# Binding the aromatic loop of a DUF4265 domain protein

The most distinctive feature of this site is the target's only tryptophan. It sits in a loop of a DUF4265 domain-containing protein from *Janthinobacterium*, and the sequence used may be one domain of that protein.

Target sequence: MKELMENINCKGIPHIRVLADEDTDGPTYETLPARQIDEHVFELLASPGLALNLARGDIVNIANPLSPAQVLKRGGNFCIKIYDADAVSQSAVDQLEYDVQKQLGGTMDGQYEGNLTFSVPGHHGIYNVNGPFDAFREATGVEWYFANIYANLDDDNDESYQQQNRRKGL

That tryptophan is W144. The loop around it runs from E143 to A151 and offers aromatic side chains, small hydrophobic ones and many exposed backbone groups. Charged target residues lie around it: D21, D84, D86 and E143 are acidic, and K81 is basic. L52 and N53 form another edge of the site.

The binder is a 67-residue minibinder that meets the target mainly through two helices.

Starting binder: MSRRLSRSARAFLRNLAVEARAAVEAGESVEEFARLVEDQLARFGFHGLYQRGDRFFVESDRERIEI

In silico complex, binder last:
Amino acid sequence: MKELMENINCKGIPHIRVLADEDTDGPTYETLPARQIDEHVFELLASPGLALNLARGDIVNIANPLSPAQVLKRGGNFCIKIYDADAVSQSAVDQLEYDVQKQLGGTMDGQYEGNLTFSVPGHHGIYNVNGPFDAFREATGVEWYFANIYANLDDDNDESYQQQNRRKGL
Amino acid sequence: MSRRLSRSARAFLRNLAVEARAAVEAGESVEEFARLVEDQLARFGFHGLYQRGDRFFVESDRERIEI
């Protein structure tokens, strides 16, 4: 697959750099497509492959480049990651991307060195998005996980959906 | 437990630590967060997540791992 990064960089789509990691060699930044809302404030247009606790649609503040992007408002998408899929055939990856789009209306936002990143609309609810990912795990043995899940994610989704799936008081 | 964690499990746990801290900083209990991620924990071989002081741990039948 031609890399999503290549497509993201075309046609003058604005990009931002977010702190993705830091080790003894210093910080690592990840470039993401984004739409500017205000000075230092952006809506993410893709879920990151490296940076943690972020998803497509999140409104973030990046005024401090030495800190992780500060989430100001969740954008209503789950970020789902699959790590260490190097040995998985590209046809299995392509099938997963198709199933995620067809069944959930989601997208594969990145594929890099065996890491896959997906954005899945949160209105499905946390218990209703597993199907294509479980099928992938059953076929390949490679696990998946939510990268931005916590109790108040549902509060940023459709209001009718929020009423049905509110879990804050559990 | 003597076995090494896979690269996938380490990536999952690194992300889980960030998510747990974000949840607690937003006012969620670690117990509520642990229930929310319970199925994911089980898929990676863990059955518990808890906080002691400002540190988070996952546990399996044989060991605890600080994350």

Every structure and binding outcome described here was computed; none was measured in a laboratory. Each round put one or more mutations into the baseline, the best design so far, and compared the result with it.

## Round 1: E28D + F44Y

Binder E28, in the loop between the helices, packed against target A151. Binder F44, on helix 2, packed against target E143 and Y145.

Introduced into the baseline, E28D + F44Y produced a predicted loss in binding, so the baseline stayed as it was. D28 made only slight contact with target Y150, and Y44 kept E143 but lost Y145. Aspartate is shorter than glutamate, which may explain the lost A151 contact. The two mutations were not separated, so neither can be blamed alone.

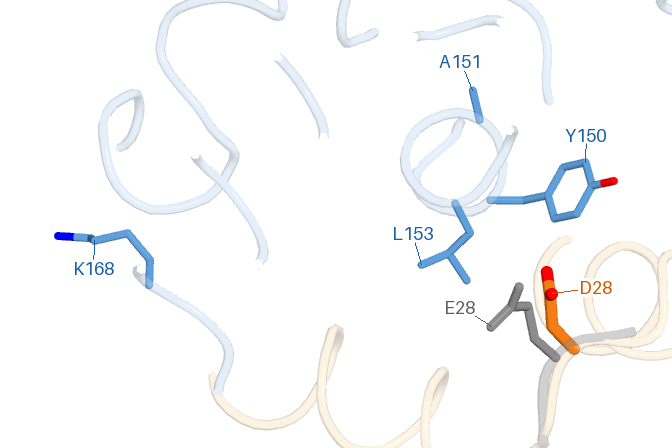
Close-up of E28D, with the old side chain in gray, the new one in orange and target residues including Y150 and A151 in blue. Here and below, any dashes link polar atoms that lie close in one sampled model; the text follows the consensus of the predictions, so the two can differ.

## Round 2: E32P + Q40M + R43K

All three positions are on helix 2. Binder E32 had no lasting target contact. Q40 packed on target F146 and hydrogen-bonded to its backbone. R43 formed a salt bridge with target E143, packed on R137 and W144, and hydrogen-bonded to the backbone of W144.

When E32P + Q40M + R43K was modeled, the complex was predicted to be strongly destabilized. The baseline was kept. The model did not settle on a reliable placement, so new contacts cannot be read. One likely factor is that methionine cannot replace glutamine's side-chain hydrogen bond to the F146 backbone, though the three mutations came together.

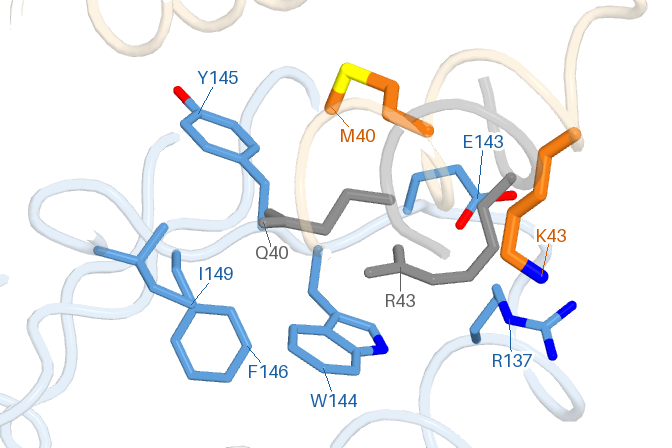
Close-up of R43K and Q40M, laid onto the earlier design's pose, near target residues E143, W144 and F146.

## Round 3: F12K + F33H + L36F

Binder F12, on helix 1, packed on target Y145. On helix 2, F33 packed on target I149, and L36 covered I126, I149, Y150 and A151.

The binder carrying F12K + F33H + L36F was predicted to underperform the baseline by a wide margin and was not carried forward. Again there was no dependable pose from which to read contacts. Two of the mutations replaced greasy phenylalanines with more polar side chains, a plausible cost at a hydrophobic contact. The share owed to each is unknown.

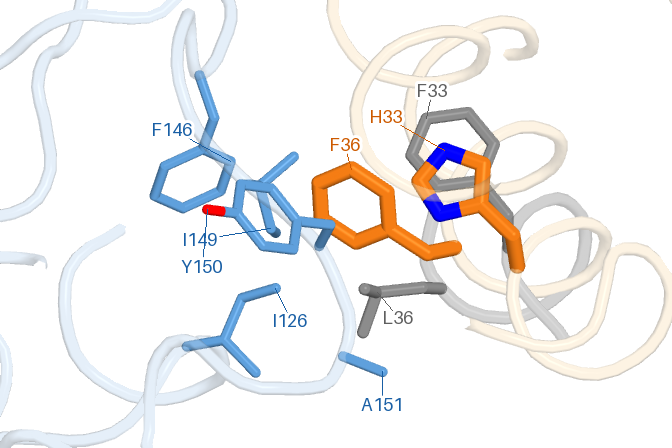
Close-up of L36F and F33H, laid onto the earlier design's pose, near target residues I126, I149, Y150 and A151.

## Round 4: F12E + F44Q

Both old binder side chains were aromatic and both packed on target Y145; F44 also touched target E143.

F12E + F44Q — predicted call: much worse. The baseline did not change. The modeled position of the variant was too uncertain to assign contacts. Together the mutations removed two aromatic rings from the surroundings of Y145, which probably weakened the packing there, but the pair does not show which loss mattered more.

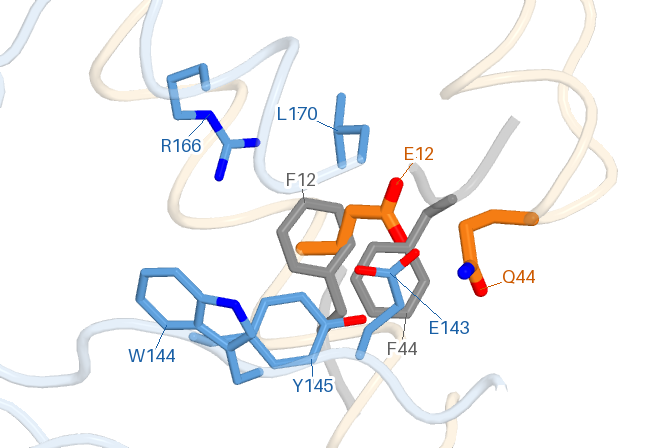
Close-up of F12E and F44Q near target residues E143, W144 and Y145.

## Round 5: F33V

This was a single mutation on helix 2, where binder F33 packed on target I149.

The F33V variant's engagement with the target was predicted to fade sharply, and the baseline was retained. No trustworthy set of new contacts emerged. Valine is hydrophobic too, but it is smaller and has no ring, so it probably fills less of the space beside I149. Because nothing else changed, this predicted loss can be assigned to position 33.

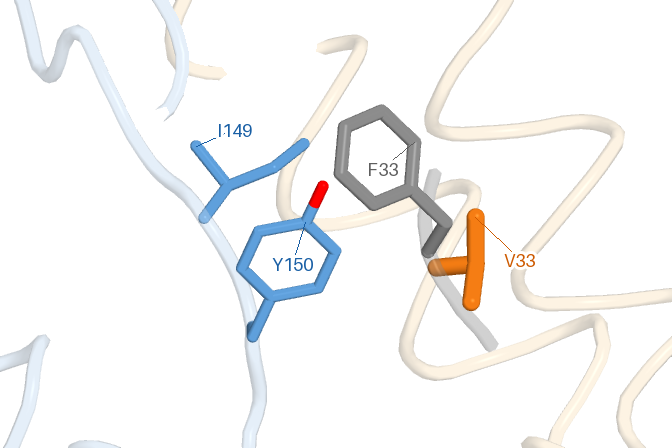
Close-up of F33V near target residues I149 and Y150.

## Round 6: R14I + F33L

Binder R14, on helix 1, formed a salt bridge with target D21. Binder F33 packed on target I149.

Introduced into the baseline, R14I + F33L produced a large predicted loss in binding, and the baseline stood. I14 made only a glancing contact with target L52, while L33 held no lasting contact. The binder also shifted in the model, and E19 lost its packing on target A147 and its hydrogen bonds to the backbone of N148 and I149. Isoleucine has no charge with which to answer D21, a likely contributor alongside the loss at position 33.

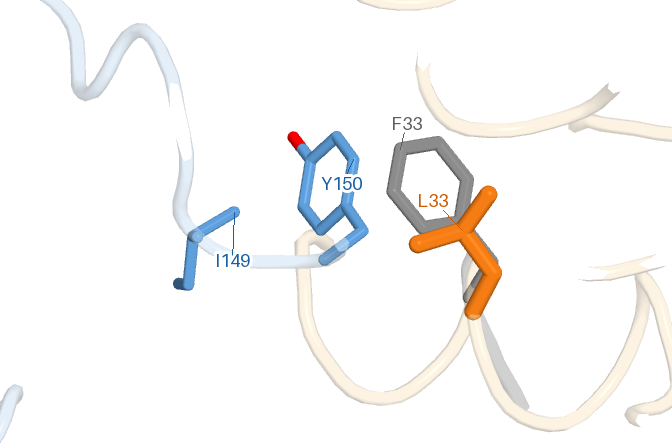
Close-up of F33L near target residues I149 and Y150.

## Round 7: A23M + R35A + R43E

Binder A23, on helix 1, and R35, on helix 2, had no steady target contacts. R43 carried the salt bridge to target E143, packed on R137 and W144, and hydrogen-bonded to the W144 backbone.

When A23M + R35A + R43E was modeled, the complex was predicted to be far less stable, leaving the baseline in place. Its contacts could not be assigned with confidence. R43E sets a negative side chain near the negative E143, so repulsion is a reasonable suspect, although the other two mutations may have contributed.

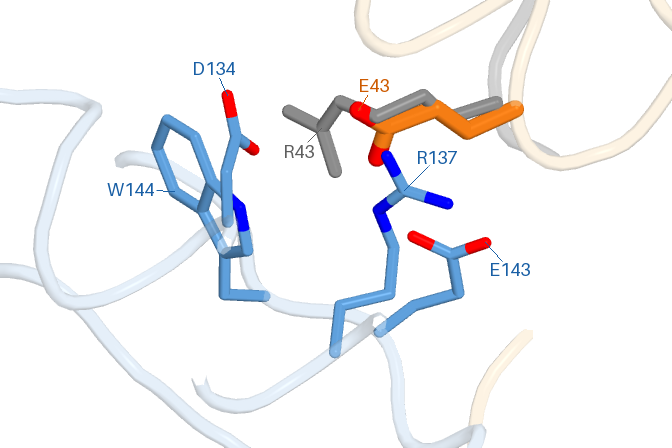
Close-up of R43E, laid onto the earlier design's pose, near target residues D134, R137, E143 and W144.

## Round 8: R7S + F12L + E28R

Binder R7, on helix 1, packed on target Y83 and D84 and formed salt bridges with D84 and D86. F12 packed on target Y145, and E28 on target A151.

The binder carrying R7S + F12L + E28R was predicted to perform far below the baseline, which was kept. The model offered no firm interface to examine. Serine is neutral, so R7S removed the positive charge facing two target acids. That probably hurt, but the round cannot separate it from the other two changes.

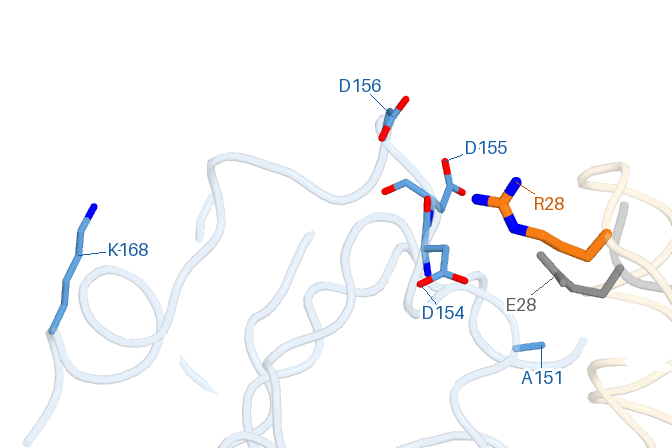
Close-up of E28R near target residues A151, D154, D155, D156 and K168.

## Round 9: E19A

Binder E19, on helix 1, packed on target A147 and N148 and hydrogen-bonded to the backbone of N148 and I149.

E19A — predicted call: no real difference. The baseline therefore kept its glutamate. A19 had no lasting target contact, so several apparent interactions vanished at little predicted cost. The contacts do not explain why; perhaps they contributed little on balance in this design.

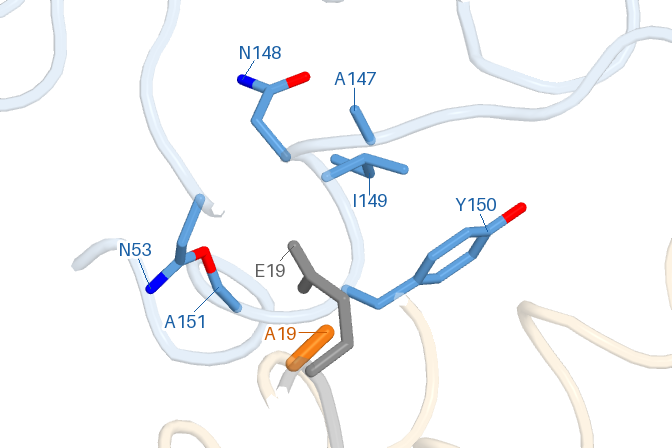
Close-up of E19A near target residues N53, A147, N148 and I149.

## Round 10: V18A

Binder V18, also on helix 1, packed on target L52 and N53.

The V18A variant's engagement with the target was predicted to intensify, and V18A entered the baseline. A18 still packed on L52 but no longer on N53. Elsewhere, L36 gained packing on target L153, while E28 lost A151. The smaller side chain may simply fit better beside L52. As the only mutation in the round, V18A can take the credit for the predicted gain.

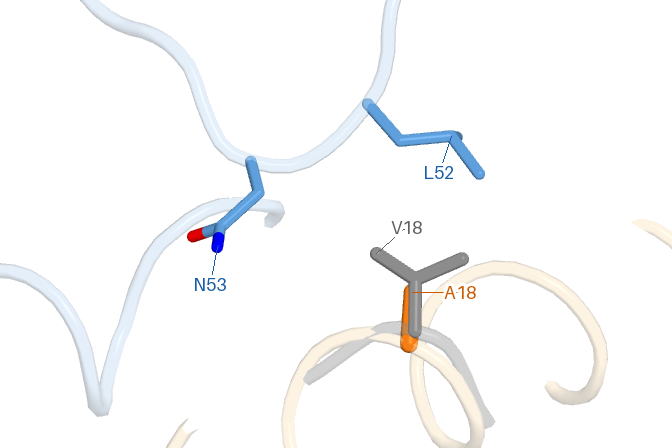
Close-up of V18A near target residues L52 and N53.

## Round 11: F12T + A23V

In the updated baseline, binder F12 still packed on target Y145, and A23 packed on target Y150.

Introduced into the baseline, F12T + A23V produced a large predicted loss in binding, and neither mutation was kept. The new side chains could not be placed reliably against the target. Threonine is smaller than phenylalanine and lacks its ring, so weaker packing on Y145 is a likely part of the problem. The effect of A23V remains unseparated.

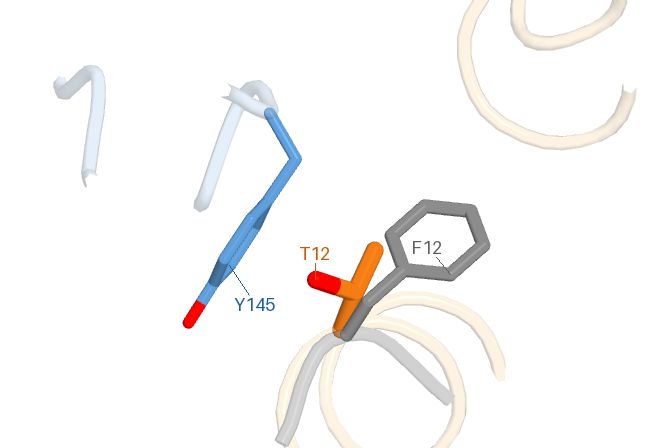
Close-up of F12T, laid onto the earlier design's pose, near target residue Y145.

## Round 12: F12R + N15D + V37I

Binder F12 packed on target Y145. N15, on helix 1, packed on L52, Y145 and A147 and hydrogen-bonded to the backbone of F146. V37, on helix 2, packed on target I149.

When F12R + N15D + V37I was modeled, the complex was predicted to be heavily destabilized. The baseline remained V18A alone. No sound contact pattern could be drawn from the model. F12R replaced a hydrophobic ring with a charged chain beside Y145, one plausible source of the loss; N15D and V37I cannot be judged separately here.

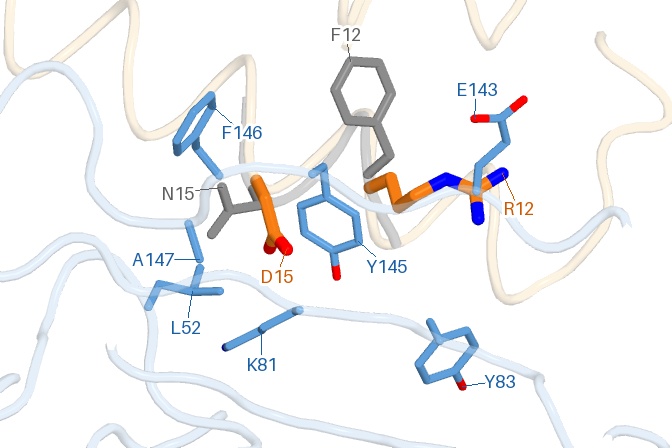
Close-up of N15D and F12R, laid onto the earlier design's pose, near target residues L52, K81, Y145 and F146.

## Round 13: R14K + E19W + R43K

Binder R14 formed a salt bridge with target D21. E19 packed on A147 and N148 and hydrogen-bonded to the backbone of N148 and I149. R43 paired with E143, packed on W144 and hydrogen-bonded to its backbone.

The binder carrying R14K + E19W + R43K was predicted to fall far short of the baseline, so none of the three was carried forward. K14 retained the D21 salt bridge. W19 touched more of the loop, from F146 to I149, plus N53. K43 kept its backbone hydrogen bond and packing but not the E143 salt bridge. Meanwhile N15 lost contacts with L52 and the F146 backbone, and L36 lost L153. Tryptophan's bulk may have disturbed these neighbors, but that is only an inference from a triple change.

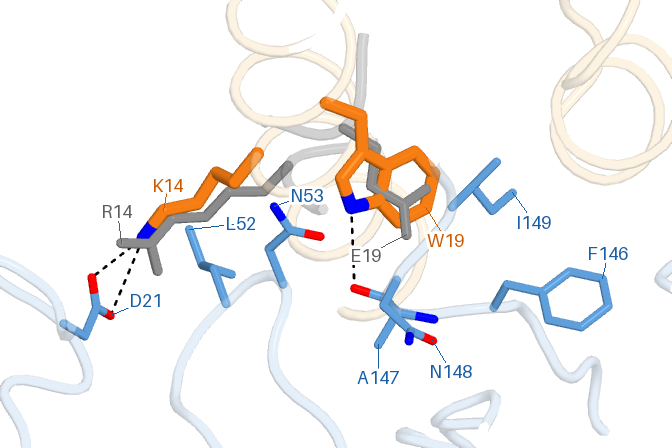
Close-up of E19W and R14K near target residues D21, N53, A147 and N148.

## Round 14: R14K + A17K + E19Q

Binder R14 and E19 had the same roles as before, and A17, on helix 1, had no steady target contact.

R14K + A17K + E19Q — predicted call: better. All three joined V18A in the baseline. K14 preserved the salt bridge to target D21, and K17 still made no steady contact. Q19 kept its packing and added a hydrogen bond to the F146 backbone. N15 gave up several loop contacts but hydrogen-bonded to target K81, while E28 regained A151. Neutral, polar glutamine suits hydrogen bonding to backbone, which may have helped; the gain belongs to the trio until the mutations are tested apart.

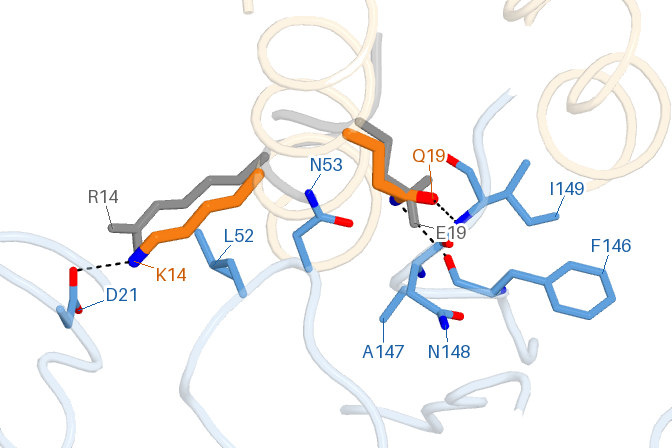
Close-up of E19Q and R14K near target residues D21, F146, N148 and I149.

## Round 15: N15D + V37S

Binder N15 now hydrogen-bonded to target K81 and packed on Y145. V37 packed on target I149.

The N15D + V37S variant's engagement with the target was predicted to intensify, and both mutations entered the baseline. D15 formed a salt bridge with K81, hydrogen-bonded to Y145, and packed on both residues and L52. S37 made only slight contact with I149. Q19 gained N53 and the A147 backbone, and R35 gained a hydrogen bond to Y127; R7, E28 and Q40 each lost a contact. Opposite charges at D15 and K81 offer a likely reason for the gain, though V37S may have played a part.

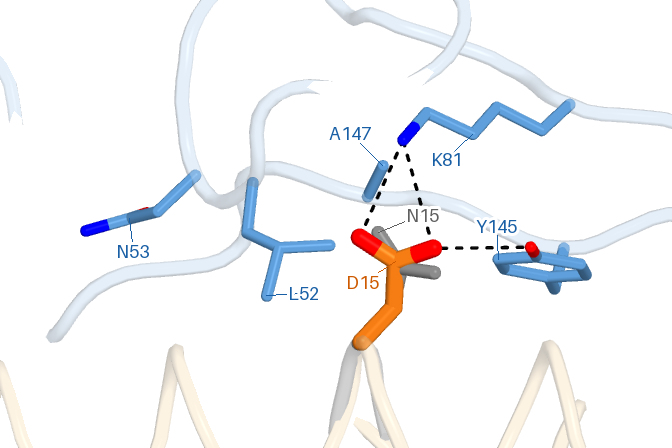
Close-up of N15D near target residues L52, K81, Y145 and A147.

## Round 16: S8L + F33Y

Binder S8, on helix 1, only brushed target Y83, D84 and E143. F33 packed on target I149.

Introduced into the baseline, S8L + F33Y produced a large predicted loss in binding, and the baseline was unchanged. Yet L8 packed on Y83, E143 and Y145, its backbone hydrogen-bonded to D84, and Y33 still packed on I149. The A11 backbone also gained a hydrogen bond to Y145, while E32 lost A151. These contacts do not account for so large a drop.

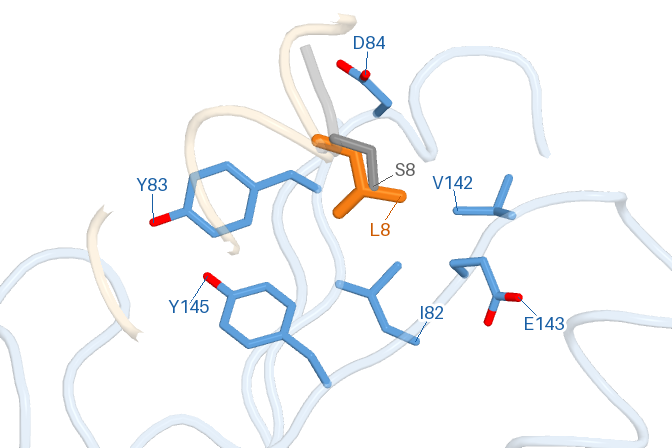
Close-up of S8L near target residues Y83, D84, E143 and Y145.

## Round 17: S8H + D15Y

Binder S8 had the same light contacts as before. D15 held the salt bridge to target K81, hydrogen-bonded to Y145 and packed on L52, K81 and Y145.

When S8H + D15Y was modeled, the complex was predicted to be greatly destabilized, and the baseline was kept. H8 hydrogen-bonded to the backbone of Y83 and D84 and packed on V142. Y15 packed on L52, Y145, F146 and A147 and hydrogen-bonded to the F146 backbone, but it lost K81. Q19 and R35 also lost hydrogen bonds. Tyrosine lacks the negative charge that paired with K81, a probable part of the cost; S8H was not tested separately.

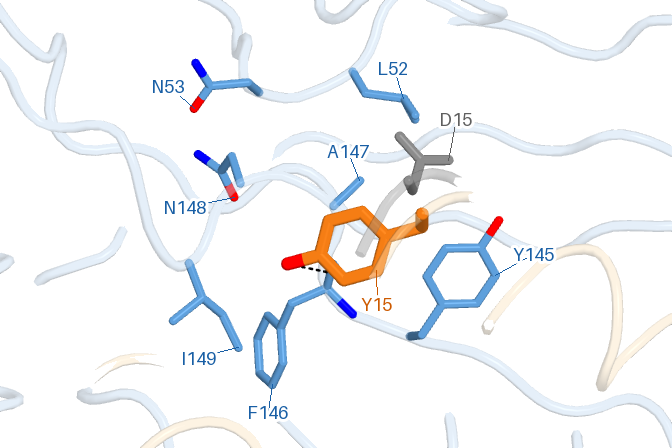
Close-up of D15Y near target residues L52, Y145, F146 and A147.

## The best design

Final binder: MSRRLSRSARAFLKDLKAQARAAVEAGESVEEFARLSEDQLARFGFHGLYQRGDRFFVESDRERIEI

The best design was the round 15 baseline, carrying R14K + N15D + A17K + V18A + E19Q + V37S. It was predicted to bind far better than the starting binder, and its modeled interface was confident. Whether it binds in reality is unknown.

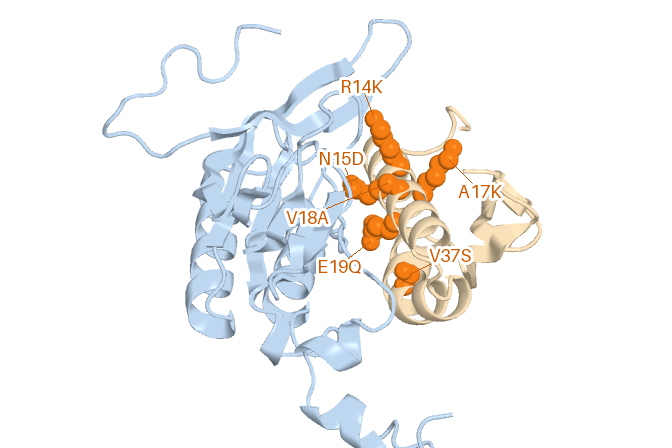
The whole final complex, with the target in pale blue, the binder in pale orange and the side chains that differ from the start shown as orange spheres.

## What this target wants from a binder

The predictions favor aromatic packing at two binder positions. Phenylalanine at 33 sits against target I149, and valine there was costly on its own; histidine, leucine and tyrosine also appeared only in losing designs, always with other mutations. Phenylalanine at 12 sits against target Y145. Every replacement tried there, whether charged, small or aliphatic, lost ground, though never in isolation. F44 adds packing on E143 and Y145, and its two replacements also came in losing pairs.

Charge should complement the target. A positive side chain at 7 faces D84 and D86, and one at 14 faces D21, where lysine kept the salt bridge. Arginine at 43 pairs with E143 and reaches W144; lysine and glutamate there appeared only in losing combinations. A negative side chain at 15 suits K81. N15D fared poorly in one group and well in another, so its neighbors matter.

Small is favored at 18, where alanine beside L52 gave a clear predicted gain on its own. At 19, polar glutamine reaches the loop backbone and belonged to a winning trio, but alanine cost almost nothing, so that position looks forgiving. Q40 provides another side-chain hydrogen bond to the F146 backbone and is worth keeping. L36 covers I126 and I149, and its one replacement, phenylalanine, came in a losing trio.

The predictions advise against trading the phenylalanines at 12 and 33, putting a negative charge at 43, or counting contacts as proof of better binding. Tryptophan at 19 and leucine at 8 both added contacts within designs that were predicted to do much worse.